# Mutations at a nanobody's interface with an Hpt domain protein

The target is an Hpt domain-containing protein from Pinisolibacter.

Target sequence: MNMIGVERTSGNGSDATTGFAAVGREPAPIDLIHLARQTFGSSDLERDVLTLFVQQGAGLARRIAEAANATERGEIAHRLKGSAFAVGAVRVGRLAQALESATATVEIRGLTTDLAQAVDEVERFVASLLAPAA

Starting nanobody, numbered sequentially rather than by an antibody scheme: DVQLVESGGGLVQPGGSLRLSCAASESTLSGYWMAWYRQGPGEQRELVAVIDPDDGTQYADSVKGRFTISRDNAKNMVYLLMSNLRPEDTAVYYCNRFNRGPWGQGTQVTVSS

All structures and outcomes described here are model predictions, not experimental findings.

## CDR1 and its neighbouring loops

The first variant puts leucine in place of Tyr32 in the binder's CDR1 and performs about the same as the starting design in silico. The tyrosine rests against target Ala133, whereas the leucine finds no lasting partner, so that contact appears dispensable. The starting sequence remains the working design.

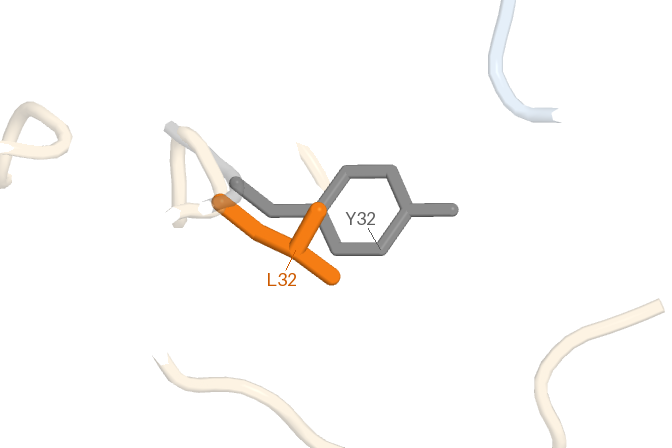
Leucine (orange) in place of binder Tyr32 (gray), with the old binder overlaid on the new pose and no target residue (blue in other close-ups) near enough to draw. Here and below, any dashes link polar atoms that lie close in one sampled model; the description keeps to bonds found in a majority of the models.

With phenylalanine in place of Trp33 in CDR1 and leucine in place of Asn99 in CDR3, the binder outperforms the working design. Phe33 loses tryptophan's hydrogen bond to the target's Ser128 backbone but still lies against target Leu32, Phe125, Ser128 and Leu129. Asn99 contacts target Glu46 and hydrogen-bonds through its backbone to Ser43; Leu99 bonds to Arg47 instead and contacts Ser43, Glu46, Arg47 and Leu129. Broader nonpolar packing may explain the gain, though neither mutation can be credited alone. Both are carried forward.

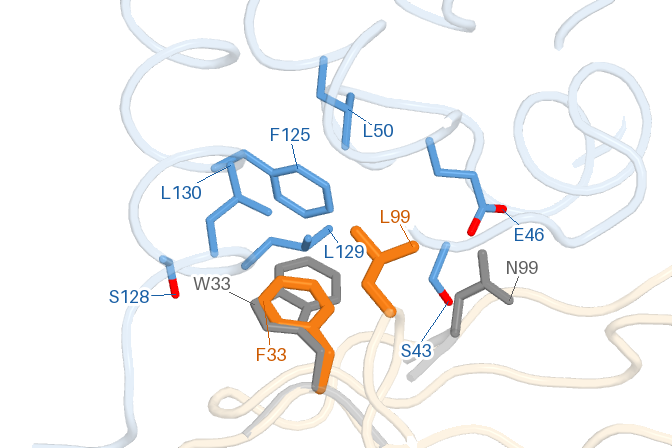
Phenylalanine and leucine in place of binder Trp33 and Asn99, overlaid on the new pose, with target Ser43, Glu46, Phe125, Ser128 and Leu129.

Valine in place of Ser30 in CDR1, paired with glutamate in place of Tyr59 in CDR2, makes little difference and is not kept. Position 30 loses a faint contact with target Ala133, and position 59 only grazes target Ile33 with either side chain. Both seem peripheral.

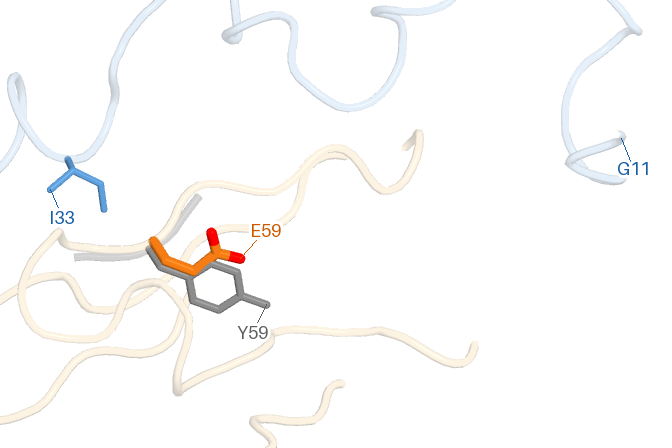
Glutamate in place of binder Tyr59, with target Gly11 and Ile33.

## The surface around target Leu32, Glu46 and Leu129

A variant with serine in place of Phe33 and leucine in place of CDR3's Phe98 underperforms by a wide margin and is dropped. Ser33 merely brushes target Phe125 and Leu129, while Leu98 keeps target Leu32 but loses Leu129. The pose shifts, and binder Arg97 gains a hydrogen bond to the target's Ala131 backbone. Removing both rings probably leaves this hydrophobic patch poorly covered.

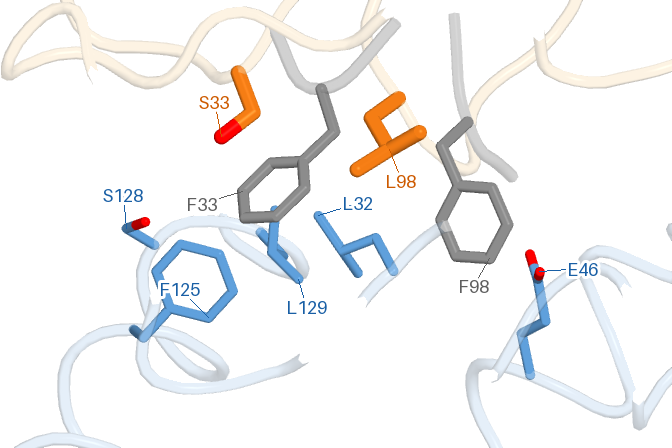
Serine and leucine in place of binder Phe33 and Phe98, with target Leu32, Glu46, Phe125, Ser128 and Leu129.

Tyrosine in place of Phe98 outperforms the working design in silico. The ring still sits against target Leu32 and Leu129, and the residue now also contacts and hydrogen-bonds to target Glu46. The added hydroxyl plausibly suits a spot where nonpolar surface meets a carboxylate. Tyr98 joins the working design.

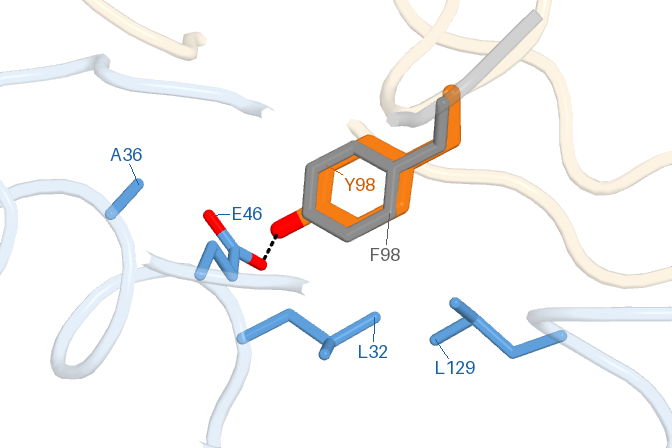
Tyrosine in place of binder Phe98, with target Leu32, Ala36, Glu46 and Leu129.

Combining glutamate in place of Phe33 with tyrosine in place of Leu99 gives a variant that severely underperforms and is discarded. No reliable pose emerges, so the new contacts cannot be read. A charge facing target Leu32, Phe125 and Leu129 could be costly, as could a bulky ring near target Ser43 and Glu46.

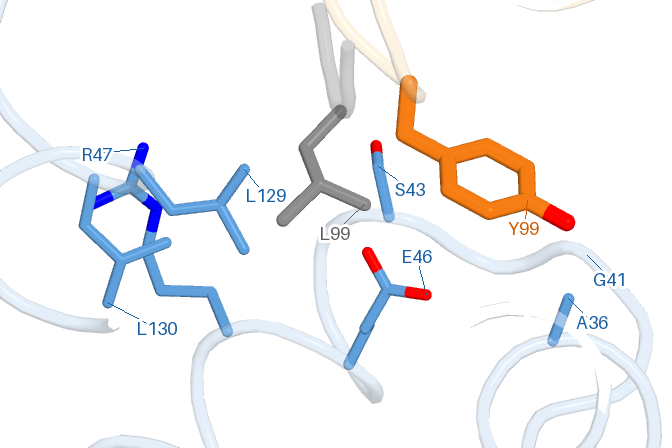
Tyrosine in place of binder Leu99, with target Ser43, Glu46, Arg47 and Leu129.

## The glycines of CDR1 and CDR2

Alanine in place of Gly31 in CDR1 leaves performance essentially unchanged. Neither residue holds a contact with the target, so the added methyl group seems to have nothing to engage. Gly31 stays.

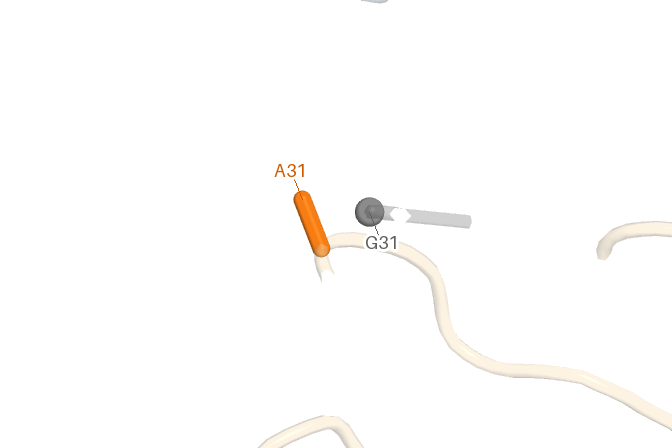
Alanine in place of binder Gly31, with no target residue near enough to draw.

With tyrosine in place of Gly56 in CDR2, the binder is on a par with the working design. The pose shifts, and the ring lies against target Arg25 where glycine has no stable partner. This extra loop contact brings no evident benefit, and the mutation is left behind.

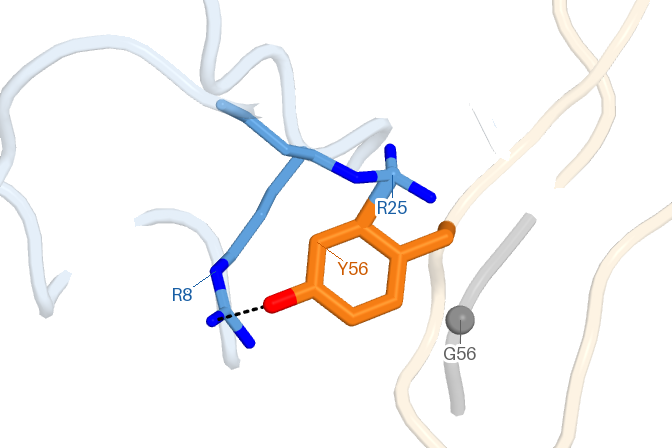
Tyrosine in place of binder Gly56, with target Arg8 and Arg25.

## The target's C-terminal helix and tail

Tryptophan in place of Phe33, together with leucine in place of Tyr98, greatly underperforms in silico. Trp33 covers the same target residues as phenylalanine and adds hydrogen bonding to Ser128. Leu98 retains target Leu129 but loses Leu32 and Glu46, including the hydrogen bond. The pose shifts, bringing binder Gln44 against target Phe40. The losses at position 98 may outweigh these gains, or the larger ring may displace its neighbour. Neither mutation is kept.

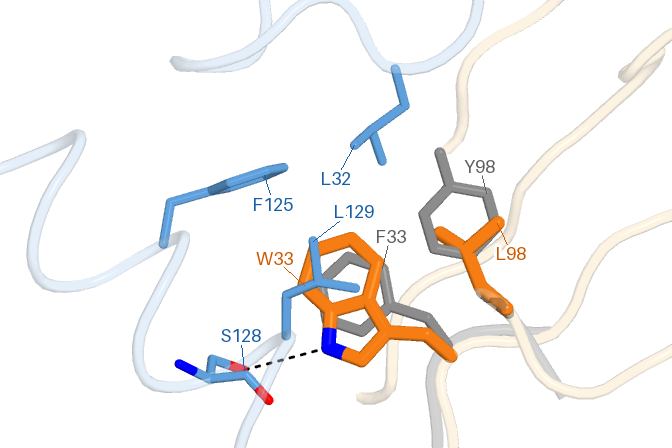
Tryptophan and leucine in place of binder Phe33 and Tyr98, overlaid on the new pose, with target Leu32, Phe125, Ser128 and Leu129.

A variant with leucine in place of Arg100 in CDR3 roughly matches the working design, which stays as it is. Arginine's hydrogen bond to the target's Leu130 backbone disappears, and in the shifted pose leucine only skims target Arg47. That bond does not appear essential.

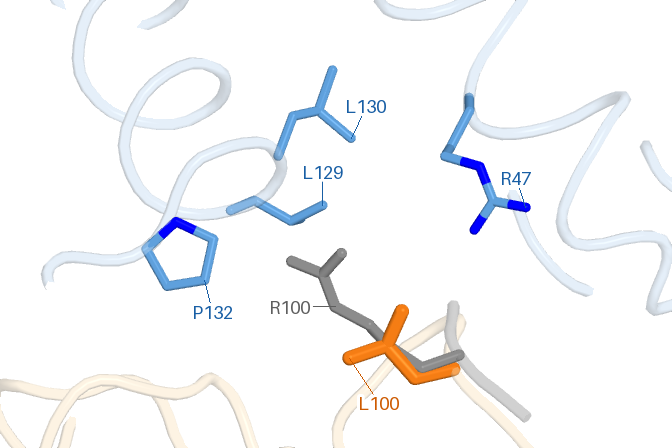
Leucine in place of binder Arg100, with target Arg47, Leu129, Leu130 and Pro132.

Methionine in place of Tyr98 and histidine in place of Arg100 together outperform the working design in silico. The pose shifts, and Met98 gives up target Glu46 while staying against target Leu32 and Leu129. His100 hydrogen-bonds to the target backbone at Leu129 instead of Leu130, and rests on Pro132. A flexible nonpolar chain and a compact polar ring may jointly fit the helix end better, but their contributions are not separated. Both enter the working design.

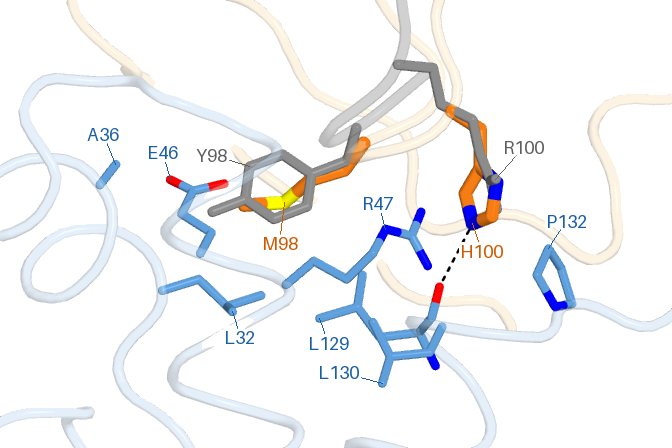
Methionine and histidine in place of binder Tyr98 and Arg100, with target Leu32, Glu46, Leu129, Leu130 and Pro132.

Pairing glutamine in place of Tyr59 with isoleucine in place of Leu99 yields no appreciable change, and neither is adopted. Position 59 remains at the fringe of target Ile33. Ile99 keeps target Glu46 and Leu129, loses Ser43 and the bond to Arg47, and reaches Leu130, as does binder His100. The exchanges may roughly cancel.

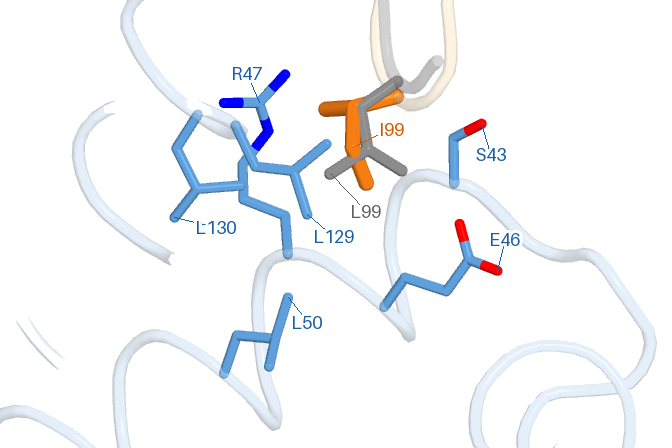
Isoleucine in place of binder Leu99, with target Ser43, Glu46, Arg47, Leu129 and Leu130.

With leucine in place of Phe33 and serine in place of CDR2's Asp55, the binder underperforms, so both are set aside. Leu33 keeps target Leu32, Phe125 and Leu129 but not Ser128, and Ser55 loses a marginal contact with target Arg25. As the pose shifts, binder Gln58 leaves target Ala28 and binder Met98 leaves target Leu129. Leucine may seat the binder less well than a flat ring, although Ser55 could contribute.

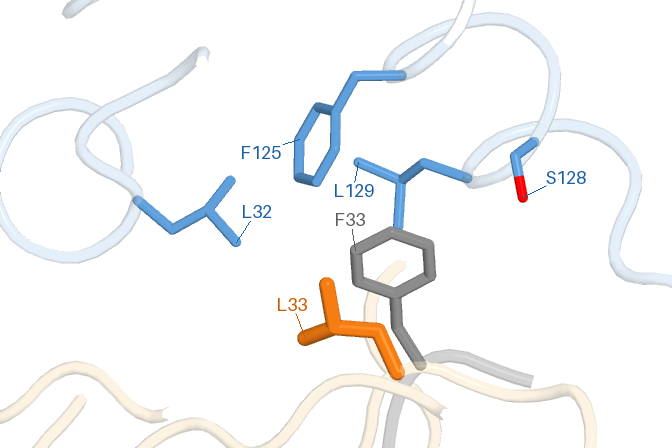
Leucine in place of binder Phe33, with target Leu32, Phe125, Ser128 and Leu129.

Leucine in place of Met98 comes out level with the working design. Both side chains contact target Leu32 and Leu129, suggesting that either nonpolar chain serves in this setting. Elsewhere, binder His100 gains target Leu130 while binder Gln58 loses target Ala28. Met98 is retained.

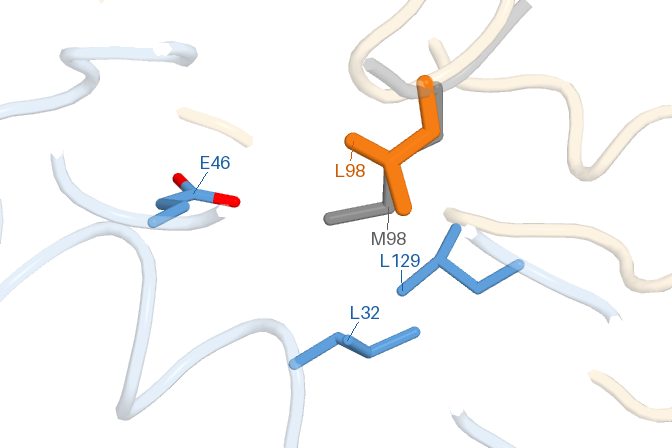
Leucine in place of binder Met98, with target Leu32, Glu46 and Leu129.

## The CDR2 and CDR3 flanks

A variant with valine in place of CDR2's Gln58 and phenylalanine in place of Leu99 underperforms heavily in silico and is dropped. Gln58 contacts target Ala28 and Leu32 and hydrogen-bonds to the backbone of Ile30 and Leu32. The variant adopts a different pose, with Val58 against target Asp48 and Leu52, and Phe99 against target Phe85. Valine's side chain cannot hydrogen-bond, and phenylalanine may crowd the site near target Glu46; either could unseat the binder.

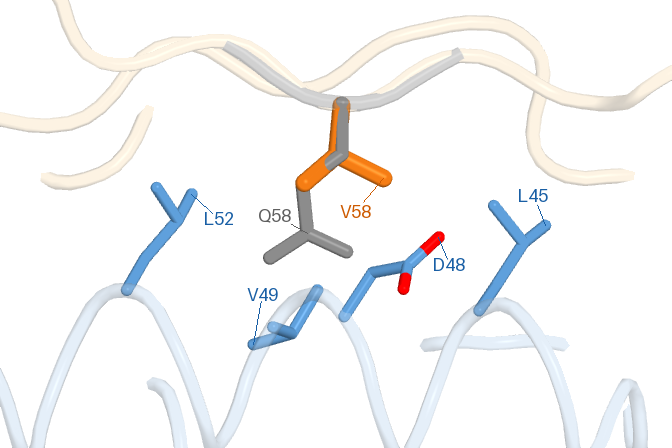
Valine in place of binder Gln58, overlaid on the new pose, with target Leu45, Asp48, Val49 and Leu52.

Arginine in place of Gly56, combined with proline in place of His100, underperforms the working design and is not kept. Neither new residue holds a target contact, so histidine's bond to target Leu129 and its packing against Pro132 are gone. In the shifted pose, binder Gln58, Met98 and Leu99 lose target Ala28, Leu129 and Ser43, respectively. Proline may distort CDR3, though an effect of Arg56 cannot be excluded.

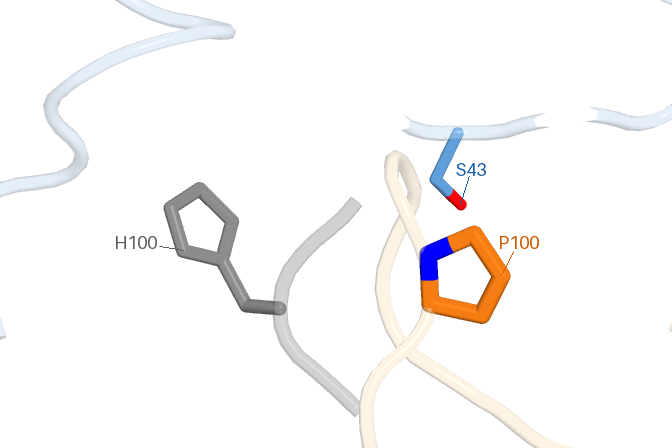
Proline in place of binder His100, overlaid on the new pose, with target Ser43.

## The interface as a whole

The best design overall carries Phe33, Met98, Leu99 and His100. It far outperforms the starting nanobody in silico, and its interface is predicted with confidence.

Final sequence: DVQLVESGGGLVQPGGSLRLSCAASESTLSGYFMAWYRQGPGEQRELVAVIDPDDGTQYADSVKGRFTISRDNAKNMVYLLMSNLRPEDTAVYYCNRMLHGPWGQGTQVTVSS

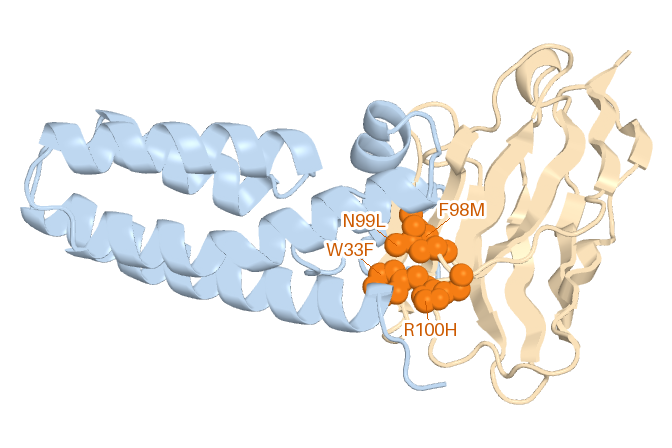
The final complex, with the target pale blue, the binder pale orange and the side chains that differ from the start as orange spheres.

The predictions favor nonpolar cover for target Leu32, Phe125 and Leu129, bordered by hydrogen bonds to the target's backbone. At binder position 33 they favor phenylalanine: every variant replacing it underperforms, though each also carries another mutation. Position 98 suits a side chain spanning target Leu32 and Leu129, with tyrosine preferred to phenylalanine beside Arg100, and methionine or leucine serving beside His100. Position 99 suits leucine or isoleucine.

Around this core, the favored binder uses Gln58 and His100 to bond to the target's backbone, while its framework Leu47, never varied, rests against target Ile33 and Ala36. The mutations tried at binder positions 30, 31, 32 and 59 matter little. On the evidence of paired mutations only, the predictions argue against a small or charged residue at 33, an aromatic ring at 99, proline at 100 and the loss of hydrogen bonding at 58.